# Fitting a nanobody to an oxygenase ferredoxin

The site considered here, on the ferredoxin subunit of a non-heme iron oxygenase, mixes exposed aromatic and aliphatic side chains with arginines and carboxylates. A binder must cover the nonpolar patches while giving any charge it buries a partner in place of water. The binding effects described below are estimated from modeled structures, and none has been tested by experiment.

Target sequence: MARFIEVARVEDVAPGTATVVQVGAAELALVNVNGTFFAIDNECTHRGGFLGEGEINTDWSDWAIECPLHGSVFDVRTGEVLNPPAPTPVRTYPVEVDGGVVKVSTE

Starting nanobody: QVQLQESGGGLVQAGGSLRLSCAASGSTSGISGMGWYRQAPGKQREFVAISTPNAINYAGSVKGRFTISRDNAKNTVYLQMNSLEPEDTAVYYCNVPLGRRDYWGQGTQVTVSA

A model of the two together, with the target as the first chain:
């Protein structure tokens, strides 16, 4: 059974935005796409950059998070690279929303 | 390049269950996530669930009632829908995000009567 840790309240992460959250030793990007939350590794696989500080680029898709350093784009649903220079995907993590609270598991 | 074929939709009374299936064929190498969206009359298409190798995620409105699962050998994703409500009435679409494209099925109608 996966262990879920509270990381945010729903009202604290507006739709269409991302934020950085901590789950134990892991730093993740939490992304709110039209009321649905996704969690991925915070660090862009190119040369760092924090995806939770990036912007959703709706010219790509509603699920496209753009790294603020070099413009790599990732799909938050799968972690896959949509636009280089990032060479490899980021991990995705399970998210639960329960009673207005967003929880994430890294296990 | 990827073809998606859904099945399992239909009419059911509130409180009932349905199981949707979606099989992927064609150029399926590289598929990571397989999922479901739905579109109710007069509403925008909304996310329901996705299964990836690392995670399963659900929309809050279906959490605890719907279960996504996969048979990777068959490139098939399933959606078990329990405790159905009239508000779940929608066309349900299978979805595969692959590269810069999303692939979509034709949709299957689910109708939940009071």
């Amino acid at each position: 059974m996966a262990r879920f840790i509270e990381v945010a309240r729903v009202e604290d992460v507006a739709p269409g935005t991302a934020t950085v959250v901590q789950v134990g030793a892991a730093e993740l990007a939490l992304v709110n796409v039209n009321g649905t939350f996704f969690a991925i590794d915070n660090e862009c696989t190119h040369r760092g950059g924090f995806l939770g500080e990036g912007e959703i680029n709706t010219d790509w898709s509603d699920w496209a998070i753009e790294c603020p350093l070099h413009g790599s784009v990732f799909d938050v649903r799968t972690g896959e690279v949509l636009n280089p220079p990032a060479p490899t995907p980021v991990r995705t993590y399970p998210v639960e929303v329960d009673g207005g609270v967003v929880k994430v598991s890294t296990e | 390049q990827v073809q998606l074929q859904e099945s399992g939709g239909g009419l059911v009374q509130a409180g009932g269950s349905l199981r949707l299936s979606c099989a992927a064929s064609g150029s399926t190498s590289g598929i990571s996530g397989m999922g479901w969206y739905r579109q109710a009359p007069g509403k925008q298409r909304e996310f329901v669930a996705i299964s990836t190798p690392n995670a399963i995620n659900y929309a809050g409105s279906v959490k605890g009632r719907f279960t996504i699962s996969r048979d990777n050998a068959k490139n098939t994703v399933y959606l078990q829908m329990n405790s159905l409500e009239p508000e779940d009435t929608a066309v349900y679409y299978c979805n595969v995000p692959l590269g810069r494209r999303d692939y979509w099925g034709q949709g299957t109608q689910v109708t939940v009567s009071a």

Numbering runs sequentially along each chain, with no antibody scheme, and residues belong to the nanobody unless assigned to the target.

In the starting model, target R77 forms hydrogen bonds with Y37 and N95 and a salt bridge with D102, while I50 and P97 rest against it. In the framework, Y37 also meets target W63, and F47 covers target T36 and F38. Each variant is built from and compared with the reference, the best design so far.

## 1. A55Q/G99P

A55, in CDR2, sits against target T92, Y93 and P94, while G99, in CDR3, grazes target L82. With both swapped, computed binding goes down, and the starting design remains the reference. The variant has no reliable pose. Glutamine may crowd the alanine's niche, or proline may restrict CDR3.

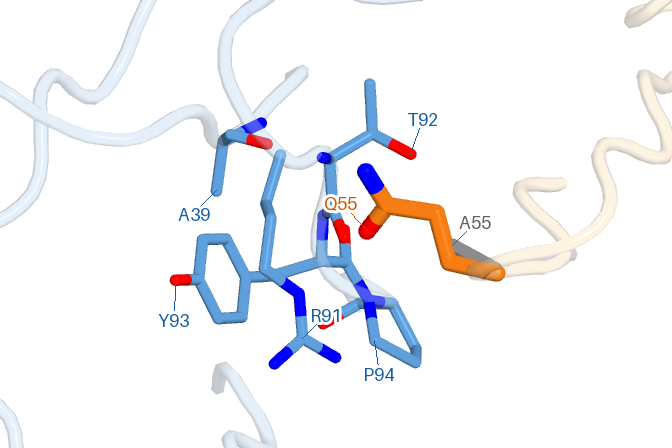
A55Q is overlaid on the reference pose near target T92, Y93 and P94, with the old side chain gray, the new one orange and target residues blue. Throughout, dashed lines are the polar contacts of just the one model drawn; the discussion ignores those that don't recur across predictions.

## 2. N54W/I56V

In CDR2, N54 only brushes target R91, T92 and P94, and I56 skims that same proline. Predicted affinity increases, and both swaps enter the reference. W54 now lies against target R91, V56 stays marginal, and A55 loses its packing with target T92. A broad indole suits arginine's flat guanidinium and aliphatic stem, which may explain the gain, although the swaps are not separated.

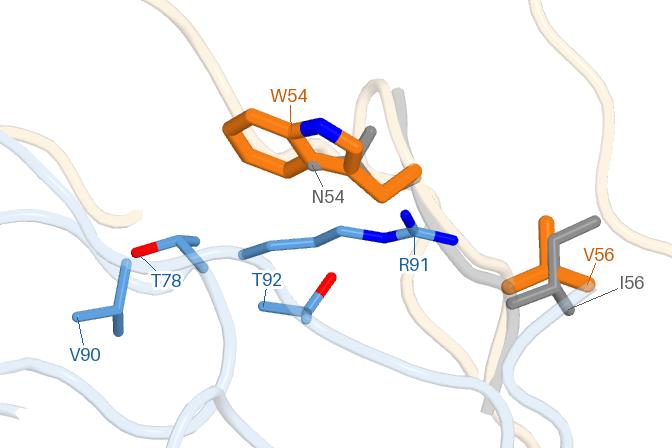
N54W/I56V is shown with target T78, V90, R91 and T92.

## 3. S32Q/R100Q/D102A

S32, in CDR1, hydrogen-bonds to target E80. In CDR3, R100 rests on target W60 and hydrogen-bonds to the target's N83 and L82 backbone, while D102 pairs with target R77 close to target D75. Computed binding goes down sharply, so the reference stands. No dependable pose emerges. Alanine cannot form the salt bridge, a plausible cost among several.

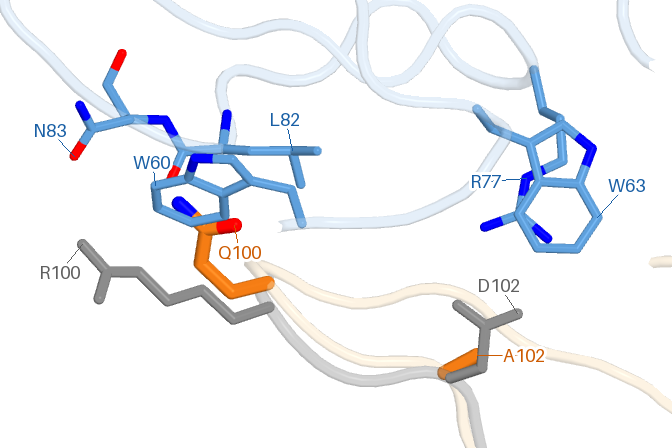
R100Q/D102A is overlaid on the reference pose near target W60, R77, L82 and N83.

## 4. T28V/W54N/V56I

T28, in CDR1, has no lasting target contact, W54 lies against target R91, and V56 skims target P94. The swaps are predicted to impair binding and are dropped. V28 remains unengaged, while N54 and I56 resume their glancing contacts. Loss of the tryptophan packing is the likeliest cause.

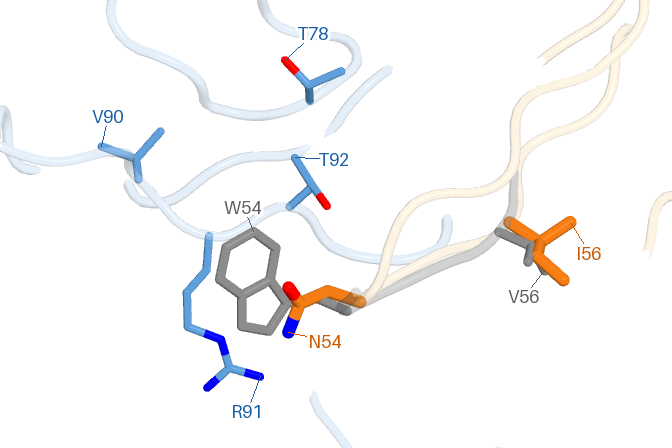
W54N/V56I appears beside target R91 and T92.

## 5. I50Y/W54F/R100M

I50, in CDR2, leans on target R77, W54 on target R91, and R100 on target W60. Predicted affinity decreases greatly, leaving the reference unchanged. Without a trustworthy pose the cause is uncertain, though tyrosine may be too large for the closely surrounded target R77.

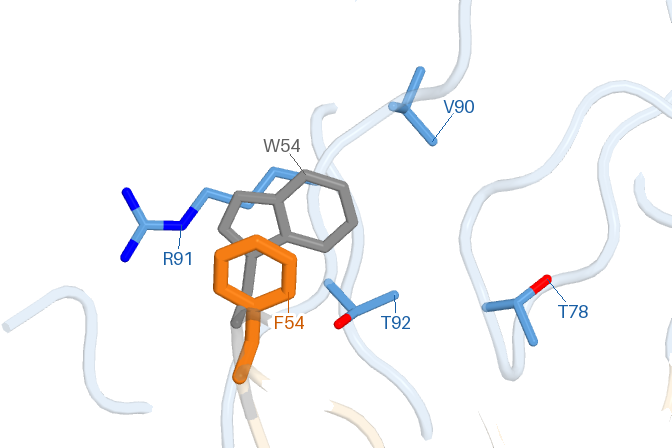
W54F is shown near target V90, R91 and T92.

## 6. N57M/P97Y/R100W

N57, in CDR2, hydrogen-bonds to the backbone of target V95. In CDR3, P97 contacts target R77 and T78, and R100 covers target W60. This combination is predicted to impair binding severely and is discarded. Its placement is unresolved. Added bulk could obstruct the interface, and removing proline could loosen CDR3.

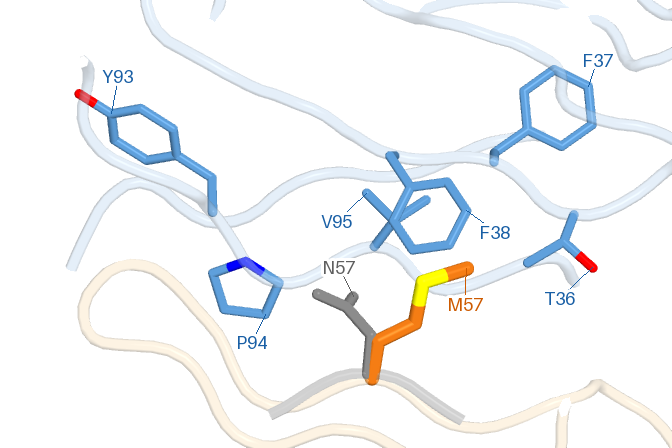
N57M is placed on the reference pose near target F37, F38 and V95.

## 7. T52S/R100L

T52, in CDR2, hydrogen-bonds to target T92. R100 lies on target W60 and bonds to the target's N83 and L82 backbone. Computed binding goes up, and both swaps are carried forward. S52 preserves the threonine's hydrogen bond, while L100 gives up the arginine's polar contacts and nestles against target W60 and L82. Leucine may cover this nonpolar patch at a lower cost in desolvation, though serine could also contribute.

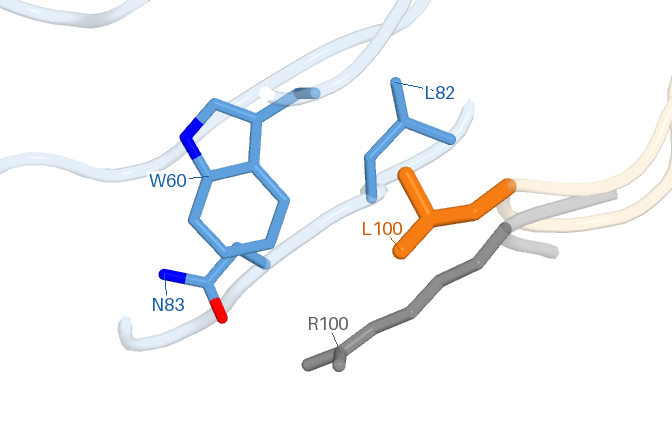
R100L is shown with target W60, L82 and N83.

## 8. S32A/S52N/A55G

S32 and S52 hydrogen-bond to target E80 and T92, respectively, and A55 fits against target T92, Y93 and P94. Predicted affinity decreases, and the reference holds. A32 keeps only its packing, whereas N52 retains its bond and adds one to the backbone of target R77. N57 switches backbone partners from target V95 to F37. G55 loses steady contact, suggesting that the missing methyl group matters.

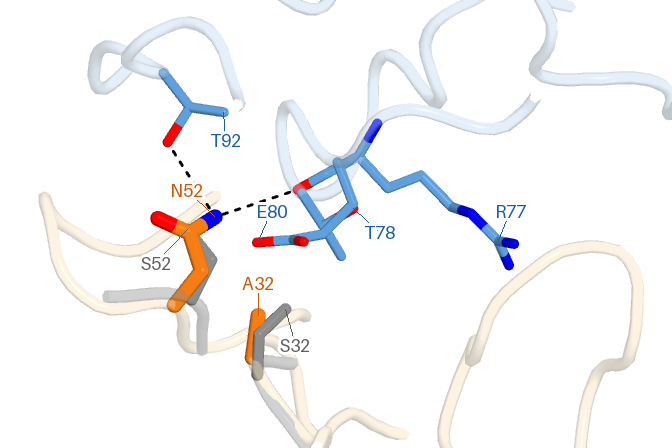
S52N/S32A appears with target R77, T78, E80 and T92.

## 9. S52D/N95Y

S52 hydrogen-bonds to target T92, and N95, in CDR3, to target R77. Computed binding goes down steeply, and neither swap is kept. The model gives no clear arrangement. Burying a carboxylate at 52 and forcing a ring beside target R77 are both possible penalties.

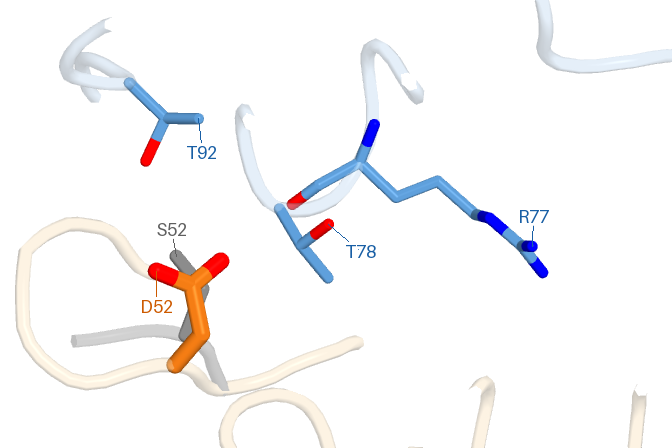
S52D is overlaid on the reference pose near target R77, T78 and T92.

## 10. A55I/N57D/G99D

A55 meets target T92 through P94, N57 bonds to the backbone of target V95, and G99 grazes target L82. Predicted affinity decreases markedly, so the reference stays. New contacts cannot be assigned. Isoleucine may overfill the space at 55, and the added carboxylates may be unwelcome on an acidic target.

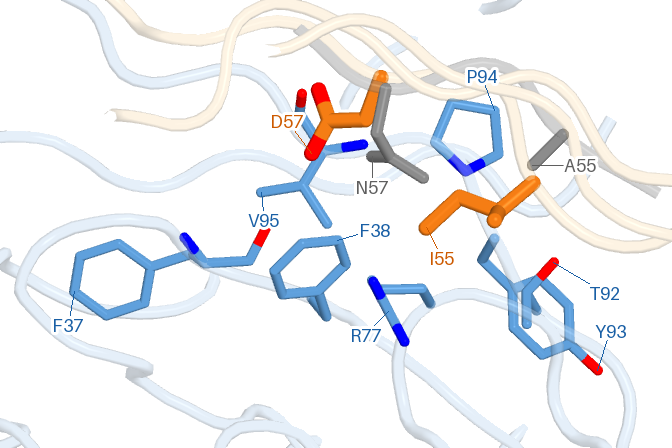
A55I/N57D is placed on the reference pose near target F38, Y93, P94 and V95.

## 11. S52N/R101K

S52 bonds to target T92, while R101, in CDR3, makes no persistent contact. Computed binding is essentially unchanged, and the reference is retained. N52 again bonds to the target's T92 and R77 backbone, while N57 loses its bond to target V95, so gain and loss may cancel. This tolerance makes S52N a less likely culprit in variant 8.

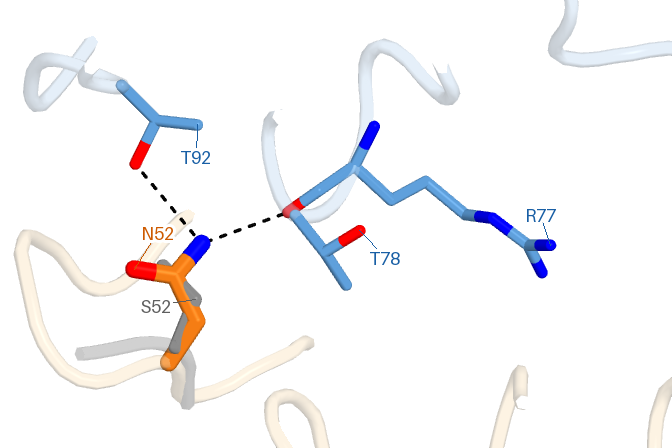
S52N is shown beside target R77, T78 and T92.

## 12. G33R/N57D/G99L

G33, in CDR1, lightly touches target T78, N57 bonds to the backbone of target V95, and G99 brushes target L82. The swaps are predicted to impair binding greatly and are set aside. No pose is secure. Replacing glycines can introduce clashes or backbone strain, and aspartate lacks asparagine's donor group, but these effects cannot be disentangled.

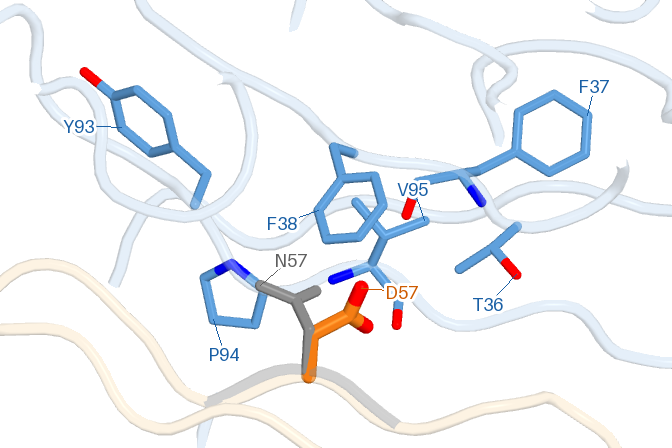
N57D is overlaid on the reference pose near target F37, F38 and V95.

## 13. N57M/P97T

N57 reaches the backbone of target V95, and P97 presses against target R77. Predicted affinity decreases sharply, and the reference stands. As in variant 6, replacing both residues leaves no reliable pose. Since threonine is small, bulk at 97 seems an insufficient explanation. The proline's rigidity or the asparagine's fit may be needed.

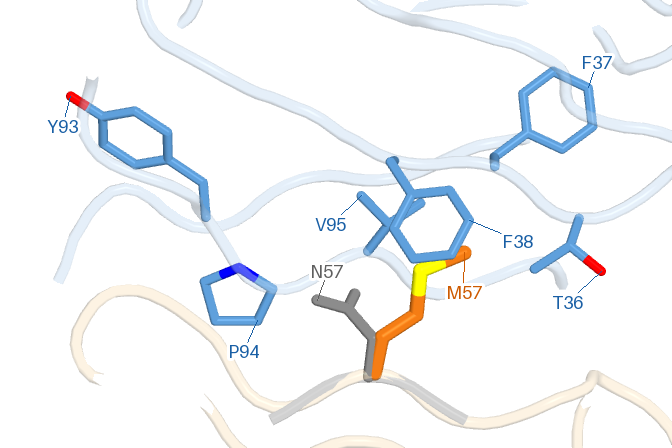
N57M is laid onto the reference pose beside target F38, P94 and V95.

## 14. W54N/L100R

W54 covers target R91, and L100 spans target W60 and L82. With the starting residues restored, computed binding goes down, so W54 and L100 stay. N54 makes only fleeting contact, and R100 meets target W60 without recovering its earlier hydrogen bonds. The result supports the value of nonpolar packing by this pair, without apportioning it between them.

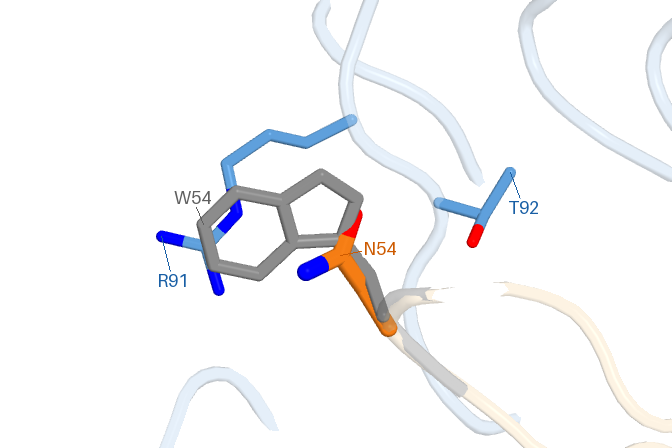
W54N appears with target R91 and T92.

## 15. S32D/A55V

S32 hydrogen-bonds to target E80, and A55 abuts target T92, Y93 and P94. The pair is predicted to impair binding severely and is not adopted. The complex is too uncertain to read contacts from. Aspartate would probably repel target E80, and branched valine may not fit where alanine does.

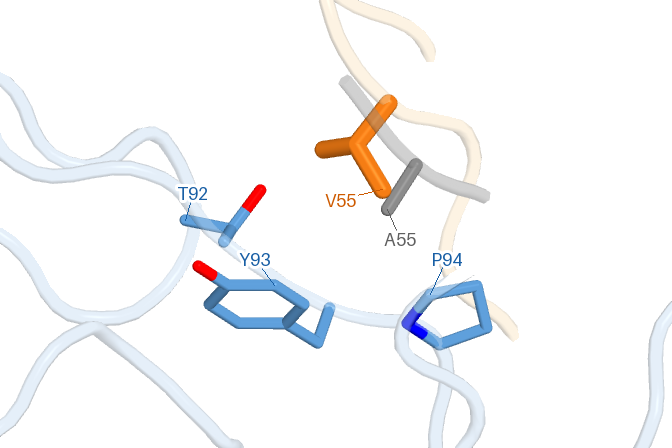
A55V is shown against target T92, Y93 and P94.

## 16. N57P/N95R/D102N

N57 bonds to the backbone of target V95, while N95 and D102 are polar partners of target R77. Computed binding goes down by a wide margin, and the reference remains. No credible pose results. Removing a negative charge while adding a positive one beside target R77 is probably unfavorable, and proline may also distort CDR2.

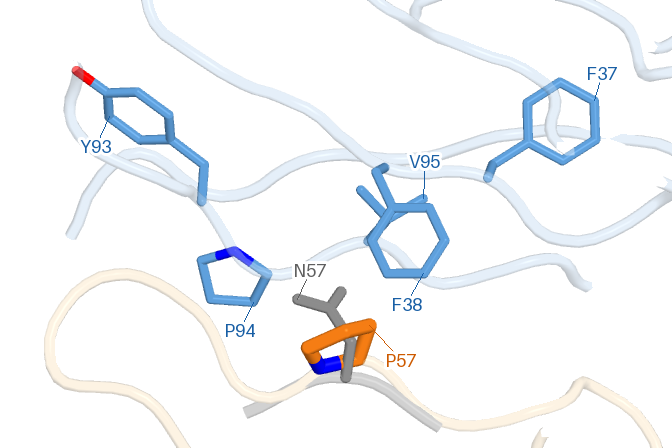
N57P is placed on the reference pose near target F38, P94 and V95.

## 17. S32A/P53N/R101K

S32 touches and hydrogen-bonds to target E80, while neither P53, in CDR2, nor R101 steadily contacts the target. Predicted affinity increases, and all three swaps join the reference. A32 trades the hydrogen bond for packing against target T78 as well as E80. N53 and K101 stay unengaged, and N57 loses its bond to target V95. The contacts do not fully explain the gain, which might reflect a snugger fit at 32 or altered loop geometry.

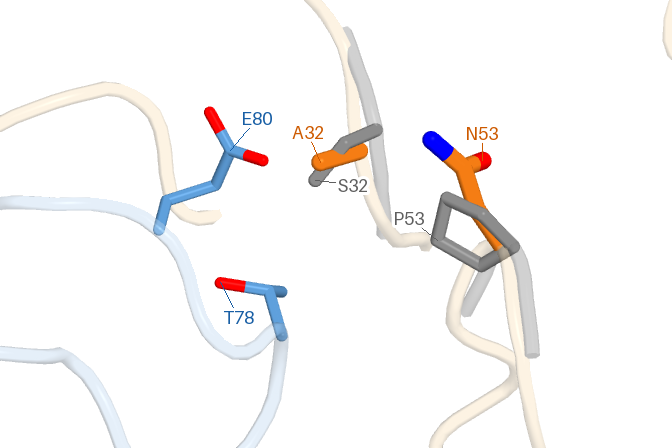
S32A/P53N is shown with target T78 and E80.

## 18. Y58I/N95I

Y58, in CDR2, skims target T36, and N95 hydrogen-bonds to target R77. Computed binding goes down, and both swaps are dropped. I58 has no steady contact, and I95 merely grazes the arginine. Isoleucine's side chain cannot accept a hydrogen bond, so the target's charge is probably less well satisfied, although losing Y58 may also matter.

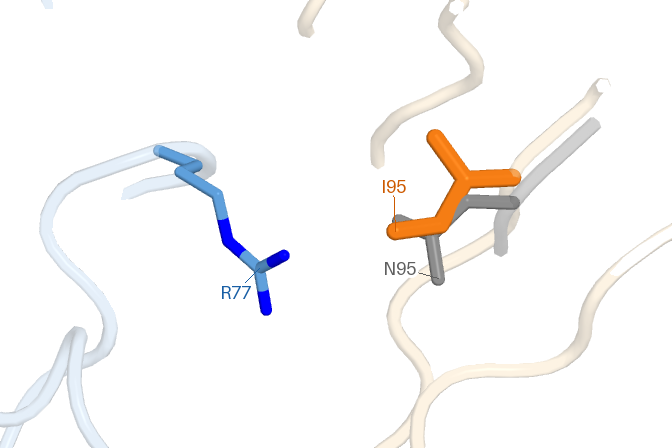
N95I appears beside target R77.

## 19. A59P/G99Y

A59, in CDR2, lies at the edge of target T36, and G99 at the edge of target L82. The swaps are predicted to impair binding, and the reference is kept. Both new residues make similarly faint contacts, which leaves the decline unexplained. Backbone strain is one possibility.

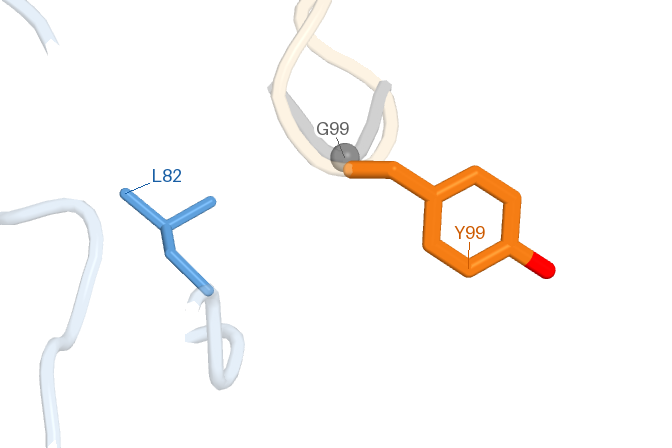
G99Y is shown near target L82.

## The resulting design

Variant 17 is the best overall, carrying S32A/T52S/P53N/N54W/I56V/R100L/R101K. Its predicted binding is far better than that of the starting nanobody, and its interface is modeled with moderate confidence.

Final sequence: QVQLQESGGGLVQAGGSLRLSCAASGSTSGIAGMGWYRQAPGKQREFVAISSNWAVNYAGSVKGRFTISRDNAKNTVYLQMNSLEPEDTAVYYCNVPLGLKDYWGQGTQVTVSA

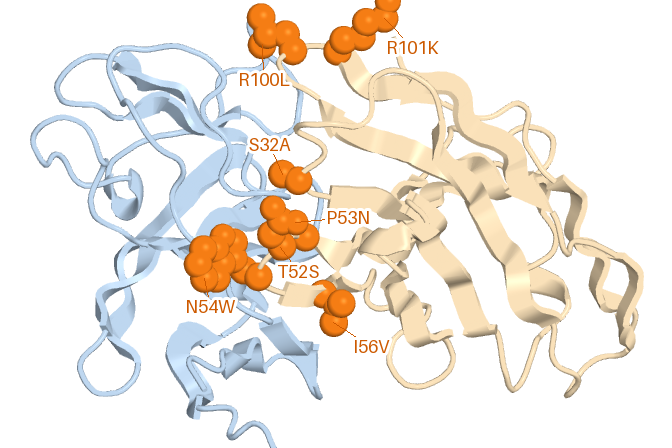
The whole complex shows the target in pale blue and the nanobody in pale orange, with side chains that differ from the start as orange spheres.

## What this target asks of a binder

The predictions favor a polar center with nonpolar packing around it. At the center, target R77 takes hydrogen bonds from Y37 and N95 and a countercharge from D102, with I50 and P97 alongside. Farther out, the favored design sets tryptophan at 54 against target R91 and T92, and leucine at 100 against target W60 and L82. Framework aromatics Y37 and F47 cover target W63, T36 and F38, while K63 forms a salt bridge with target E96.

Compact residues suit the close approaches: alanine at 32 and 55, and a small, neutral hydrogen-bonding side chain at 52. Asparagine is favored at 57, where it ends up against target F38, although its bond to target V95 appears dispensable.

Because the swaps come in groups, the warnings are tentative. The predictions disfavor stripping polar partners from target R77, placing acids at 32, 52 or 57, changing the size of residue 55, and replacing P97 or G99.